Biochemist: The target is UPF0225 protein ABN611_35135, with this sequence: MPVPSSCPCGQGASYAACCQPLHLGKTTASTAEQLMRSRYTAFVMRDAAYLRRTWSVTTRPAALDFHFPDREWTGLEILDTTGGSPFHSEGTVEFRAHYTTNGRPGAQHENSTFTREAGEWVYVAAL

The starting nanobody, numbered sequentially like the target, is: DVQLVESGGGLVQAGGSLRLSCAASGFTFSNYGMYWGRQAPGKGREWVSFIKYDGSYKAYASSVKGRFTISRDNAKNTLYLQMNNLKPEDTALYYCAKQETLSPDFEGSWGQGTQVTVSS

Modelled complex:
Amino acid sequence: MPVPSSCPCGQGASYAACCQPLHLGKTTASTAEQLMRSRYTAFVMRDAAYLRRTWSVTTRPAALDFHFPDREWTGLEILDTTGGSPFHSEGTVEFRAHYTTNGRPGAQHENSTFTREAGEWVYVAAL
Amino acid sequence: DVQLVESGGGLVQAGGSLRLSCAASGFTFSNYGMYWGRQAPGKGREWVSFIKYDGSYKAYASSVKGRFTISRDNAKNTLYLQMNNLKPEDTALYYCAKQETLSPDFEGSWGQGTQVTVSS
Repeated sequence: MPVPSSCPCGQGASYAACCQPLHLGKTTASTAEQLMRSRYTAFVMRDAAYLRRTWSVTTRPAALDFHFPDREWTGLEILDTTGGSPFHSEGTVEFRAHYTTNGRPGAQHENSTFTREAGEWVYVAAL
Repeated sequence: DVQLVESGGGLVQAGGSLRLSCAASGFTFSNYGMYWGRQAPGKGREWVSFIKYDGSYKAYASSVKGRFTISRDNAKNTLYLQMNNLKPEDTALYYCAKQETLSPDFEGSWGQGTQVTVSS
């Protein structure tokens, strides 16, 4: 279960003040890190439409898969970034997504790449 | 359950070639992109190449670009890596991995690997 009032992405703000405007399409991510945080939140909430529309057309899979039925996602840790500022056209975000499976802690670790398509940040692939 | 089985590794002289295969089962192979990665002794895993679900887009790490070619045969649920002009620094355990929604699932989305050893 997510923390009741905090956005799952872990910046301390509520969902409504953090990722929800992006999910609703009211604004777009200004940095690769913001996009990554919004995609993590969308994954936790199983928002396939947001994940698909923020995925580079060059790497997007034909289907999305939420096959972790026993996993409870407990947080997102940003470890490092390169590029990805409002003034860059490419960037990377290294992160650890924490979870528990039947009370046992685990984490998924990735260094993700991002680019702009039609001026908008999108996820490209893992390194 | 996702199962990925790599083969085709071996010992080869520098400048030589190998072709790796990855047989996939337990998921709809043609729905997902695929990765090749490698892990040299005492080092972390390194991304090598990616191919889109339909083969229409391919990408390579700079260290292998121009020497390695990724391909797939969706009718046979098989991923390939053609490795040419091999160098001693290509020595590693090579593994394939299924593209995931958030990130690669290293615990359940990659194979056991196939060893490639390049002698100088």

Structural biologist: Every structure and outcome here is a computed prediction, not a laboratory measurement.

Biochemist: The first candidate is E to D at position 100, in the binder's CDR3, where glutamate has no steady target contact. Is it worth synthesizing for tighter binding?

Structural biologist: Probably not; predicted binding looks unchanged. Aspartate just grazes target W55 and F68. Binder D105 gains a salt bridge to target R71 while binder E107 loses its hydrogen bond to target Y99, perhaps an even trade. The start remains the working design.

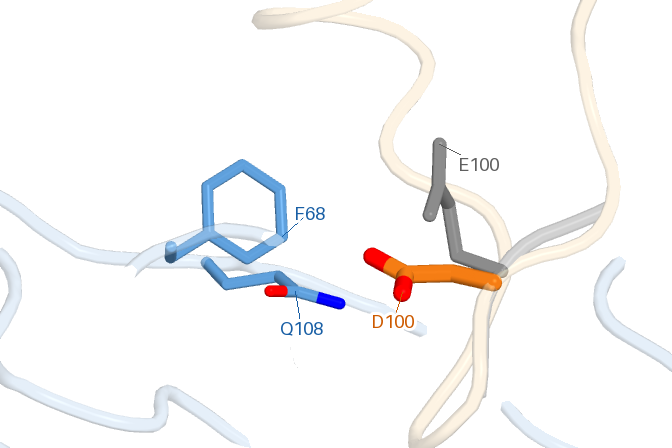
E to D at position 100, with the old side chain gray, the new one orange, and target F68 and Q108 blue. Each close-up shows one of several predicted models, with close polar atoms joined by dashes; the text counts only contacts that most of the models share.

Biochemist: In CDR2, Y57 rests against target T58 and T59. Would Y to L at position 57 destabilise the complex?

Structural biologist: Yes, the complex is predicted to be less stable. No reliable pose emerges, so I can only suggest that a flat ring covers this target loop better than branched leucine.

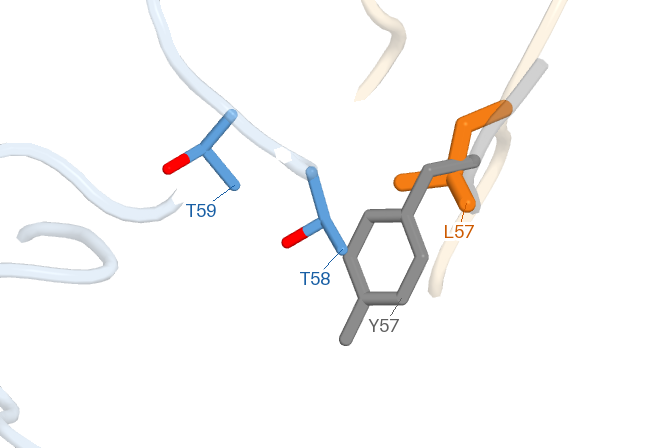
Y to L at position 57, beside target T58 and T59.

Biochemist: T to L at position 101 changes a CDR3 residue touching target F43 and W55. Is that worse at binding?

Structural biologist: No, it is predicted to be better, and becomes the working design. Leucine keeps those partners and reaches target L64 and F66, probably filling a hydrophobic patch that threonine only partly covers. Binder Y32 and S103 gain hydrogen bonds to target D65 and Q108, while binder E107 loses its bond to target Y99.

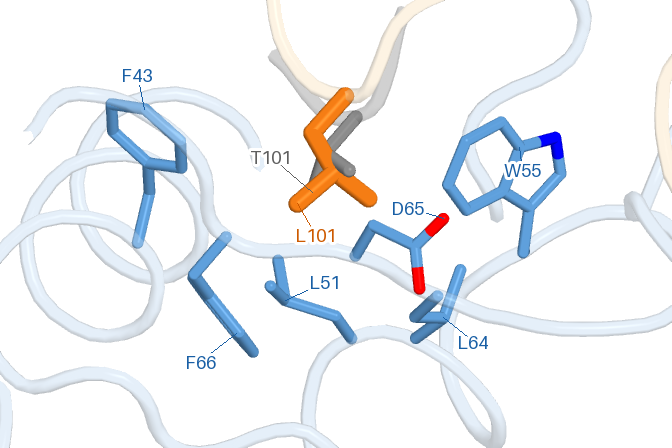
T to L at position 101, among target F43, W55, L64 and F66.

Biochemist: CDR3's D105 now brushes target A107 and Q108. Can D to I at position 105 be regarded as beneficial?

Structural biologist: No, it is predicted to be highly detrimental, and the binder cannot be placed with confidence. Such light contacts don't explain the loss; aspartate may support the loop's shape or suit its exposure to water.

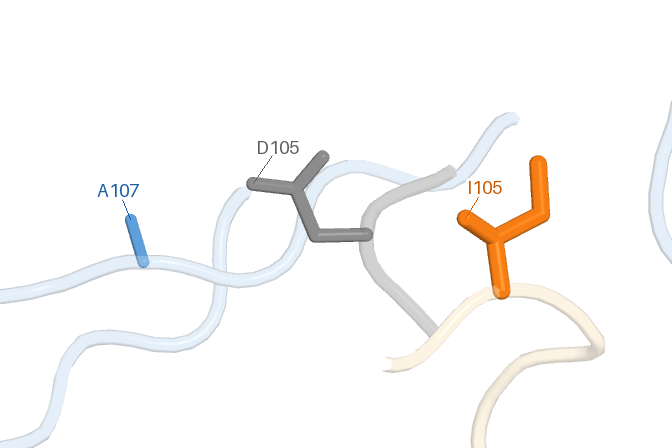
D to I at position 105 near target A107, with the variant laid onto the earlier design's pose.

Biochemist: Binder E100 now skims target W55 and H67. With E to G at position 100, would the binder lose grip?

Structural biologist: No, its modelled grip tightens greatly, so glycine is kept. It only grazes target W55, but binder Y35 and W47 now pack against target A126, and binder L102 against target R39. Binder L101 loses its packing with target W55, and binder S103 its bond to target Q108. Glycine's flexibility may let CDR3 settle in a way neither acidic residue allows.

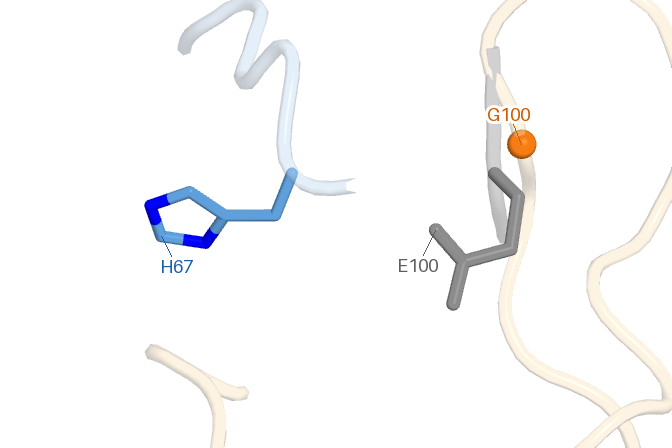
E to G at position 100, near target H67.

Biochemist: Binder L101 contacts target R39, F43, L64 and F66, and binder L102 meets target R39, Y40 and F43. How would binding shift with L to I at position 101 plus L to S at position 102?

Structural biologist: It is expected to weaken sharply, with no dependable pose. Isoleucine branches closer to the backbone and serine gives up hydrophobic surface. Either could spoil the fit, and their effects can't be separated.

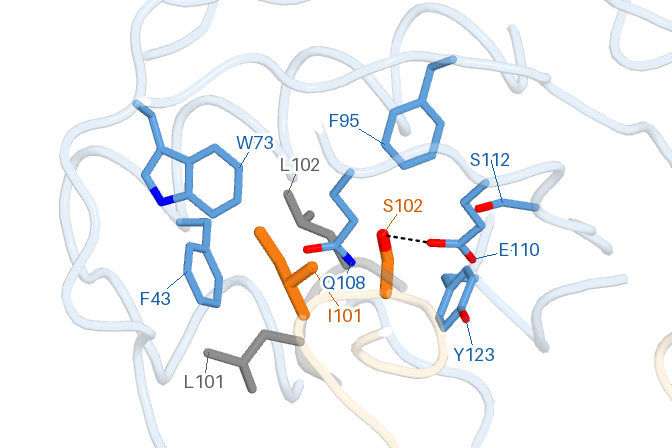
L to I at position 101 and L to S at position 102, with target residues including F43, W73 and F95.

Biochemist: F106 in CDR3 makes only glancing contact with target E110. Is F to P at position 106 worth making?

Structural biologist: No, it is predicted to bind worse. Proline finds no steady partner, binder L101 and L102 lose contacts with target R39, and binder W47 loses target A126. Proline's constrained backbone may distort the loop.

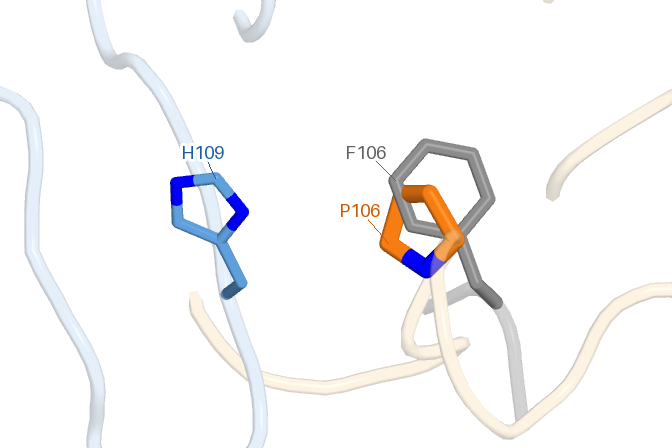
F to P at position 106 near target H109, with the old binder laid onto the new pose.

Biochemist: In CDR1, S30 lightly touches target A62. Would you expect S to V at position 30 to destabilise the complex?

Structural biologist: Yes, computed stability falls. Valine touches that alanine just as lightly. Binder L102 gains target F95, but binder N31 and W47 lose their packing against target A63 and A126. Possibly the branched side chain nudges CDR1 without burying anything useful.

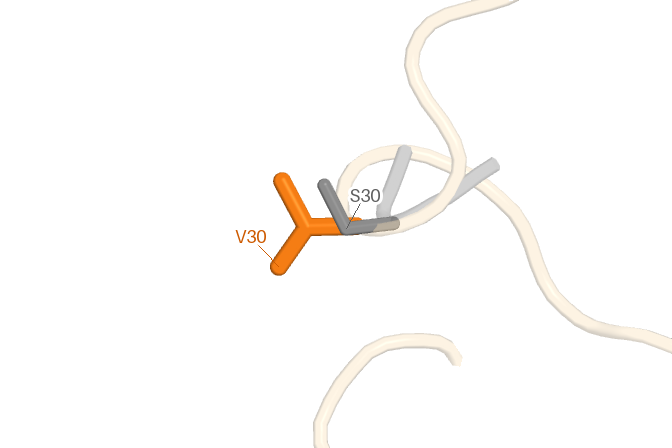
S to V at position 30, with no target residue close enough to draw.

Biochemist: Its neighbour N31 lies against target A62 and A63, sharing a backbone hydrogen bond with the former. Is N to V at position 31 worse than the working design?

Structural biologist: Yes, it is predicted to be worse. The bond and packing with target A62 survive, but packing with target A63 goes, as does binder W47's with target A126. Asparagine may follow this target loop's contour better.

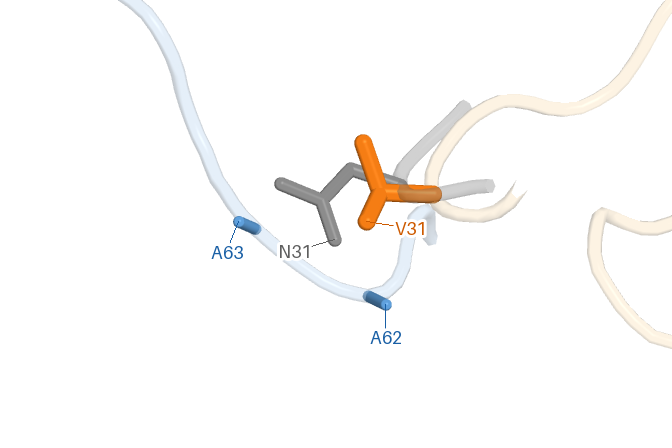
N to V at position 31, beside target A62 and A63.

Biochemist: In CDR3, S103 packs against target E110, which binder F106 only brushes. Would S to G at position 103 with F to I at position 106 benefit engagement?

Structural biologist: Yes, the predicted benefit is large, and both join the working design. Glycine skims target Q108, Y123 and A126, while isoleucine settles against target Y99 and Q108. Binder Y32 gains packing with target A63 and D65, and binder Y35 with target L127, although CDR3's contacts with target R39 and binder W47's with target A126 are lost. Smaller residues may seat the loop better, but neither mutation can take the credit alone.

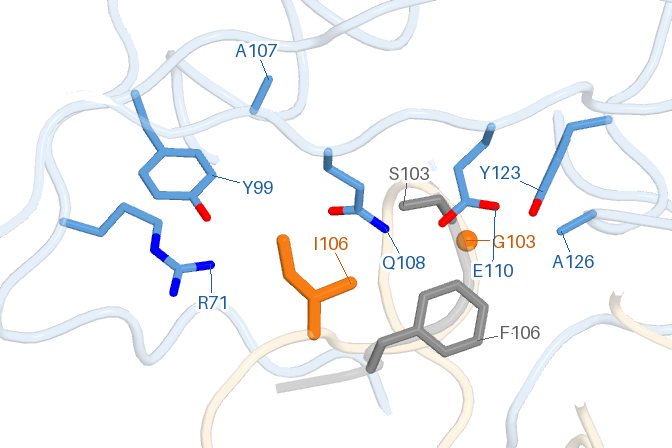
S to G at position 103 and F to I at position 106, with target residues including Y99, Q108, E110 and A126.

Biochemist: Would I to Q at position 106, replacing that isoleucine against target Y99 and Q108, loosen the grip?

Structural biologist: No, the modelled grip stays about the same, and isoleucine is retained. Glutamine keeps target Q108 but not Y99, and binder Y35 loses target A125. Apparently this position needn't be hydrophobic.

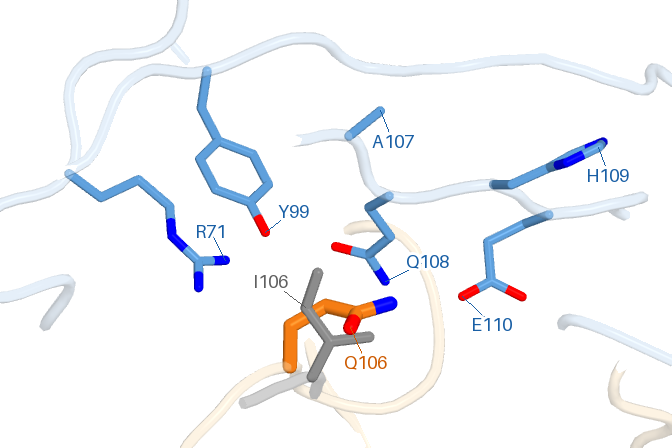
I to Q at position 106, with target residues including R71, Y99 and Q108.

Biochemist: CDR2's Y53 covers target P61 and A62, and CDR3's G100 grazes target W55. What happens to binding with Y to R at position 53 and G to L at position 100?

Structural biologist: It is predicted to weaken greatly, leaving no trustworthy pose. Aromatic rings pack well against proline, which arginine may not reproduce, and leucine may crowd or stiffen CDR3. Either or both could be responsible.

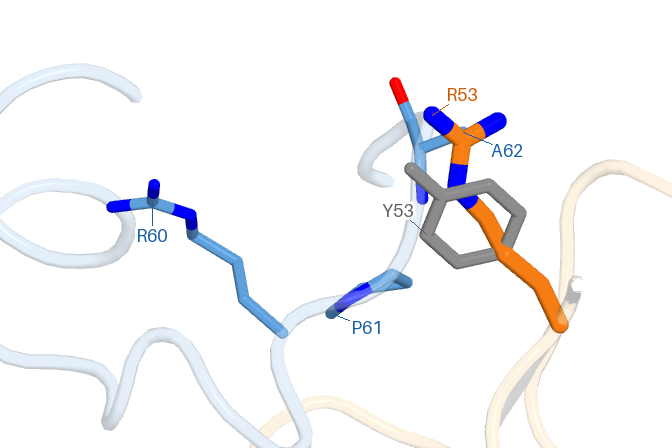
Y to R at position 53 near target R60, P61 and A62, with the variant laid onto the earlier design's pose.

Biochemist: Binder G103 sits lightly against target Q108, Y123 and A126. Does G to K at position 103 merit synthesis?

Structural biologist: No, it is expected to bind far worse. The lysine residue hydrogen bonds to target Q108, E110 and L127, yet binder Y35 loses its hold on target A126 and L127. The long side chain may displace that tyrosine from the target's C-terminal end.

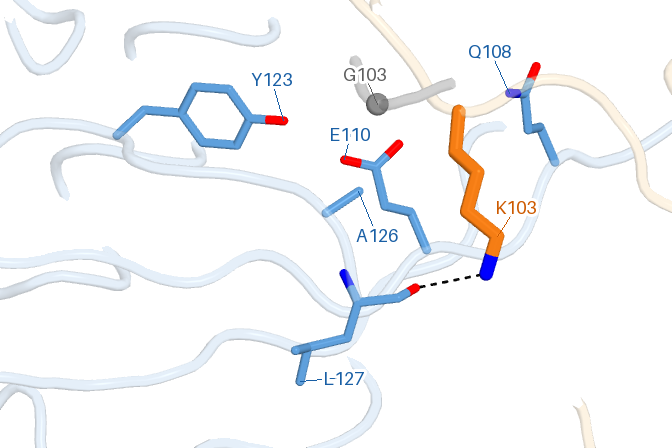
G to K at position 103, among target Q108, E110, Y123, A126 and L127.

Biochemist: F50 in CDR2 leans on target T59. Would F to A at position 50 make the complex less stable?

Structural biologist: Yes, much less stable in the prediction. Alanine scarcely reaches that threonine. Binder L101 regains its backbone bond to target R39, but binder N31 and Y32 lose packing around target A63 and D65. The ring probably braces the binder along this whole loop.

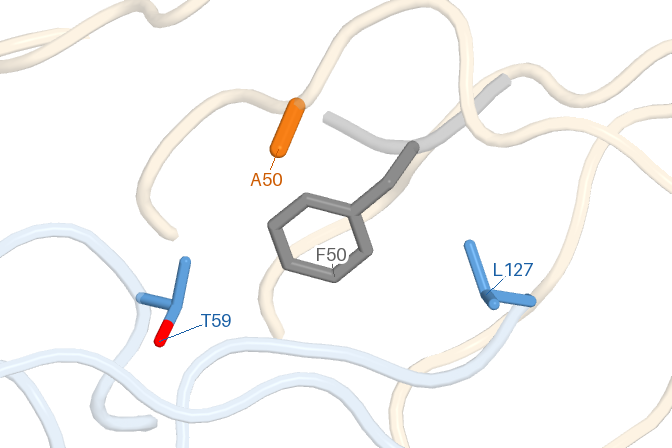
F to A at position 50, with target T59 and L127.

Biochemist: G to R at position 103 again replaces the glycine skimming target Q108, Y123 and A126. Does it bind worse than the working design?

Structural biologist: Yes, far worse by prediction. Arginine bonds to the backbone of target H109, but the binder's framework R45 loses its own bond there, and binder Y35 again loses packing with target A126 and L127. As with lysine, new contacts seem to come at the expense of better ones.

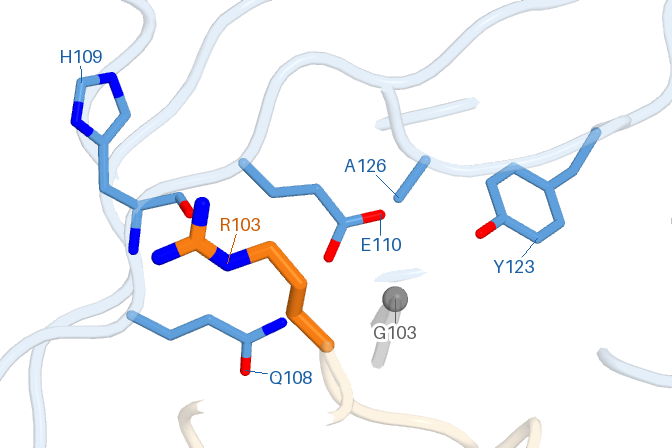
G to R at position 103, among target Q108, H109, E110, Y123 and A126.

Biochemist: Which design is best overall?

Structural biologist: The one carrying G100, L101, G103 and I106. It is predicted to bind far better than the start, with a confidently modelled interface: DVQLVESGGGLVQAGGSLRLSCAASGFTFSNYGMYWGRQAPGKGREWVSFIKYDGSYKAYASSVKGRFTISRDNAKNTLYLQMNNLKPEDTALYYCAKQGLLGPDIEGSWGQGTQVTVSS

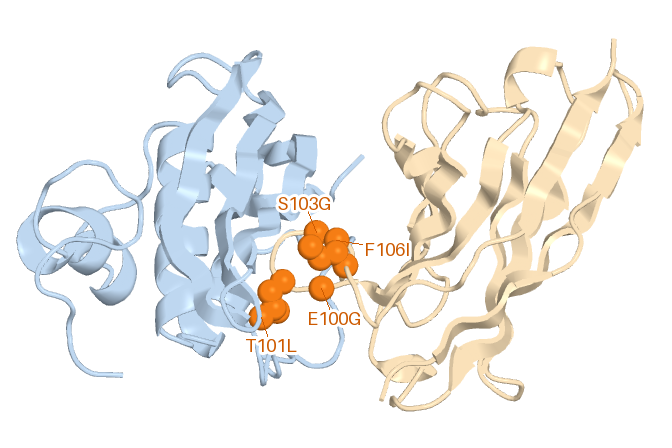
The whole final complex, with the target pale blue, the binder pale orange and side chains that differ from the start as orange spheres.

Biochemist: So what does this target want from a binder?

Structural biologist: The predictions favor leucines at binder positions 101 and 102, against the hydrophobic surface of target F43, W55, L64, F66 and W73. Along the target loop from T58 to A63, they favor aromatic rings at binder positions 50, 57 and probably 53, with small polar residues at 30 and 31. In CDR3 they prefer glycine at 100 and 103 and aspartate at 105, while 106 accepts isoleucine or glutamine. Binder Y35 holds the target's tail, and binder R45, K98 and E107 form modelled salt bridges with target E110, D65 and R71, though none of these binder positions is varied here.

The predictions argue against removing the CDR2 rings, putting branched hydrophobic residues at binder positions 30, 31 or 105, or placing proline at 106. They also disfavor long, positively charged side chains at 103, even when these add hydrogen bonds.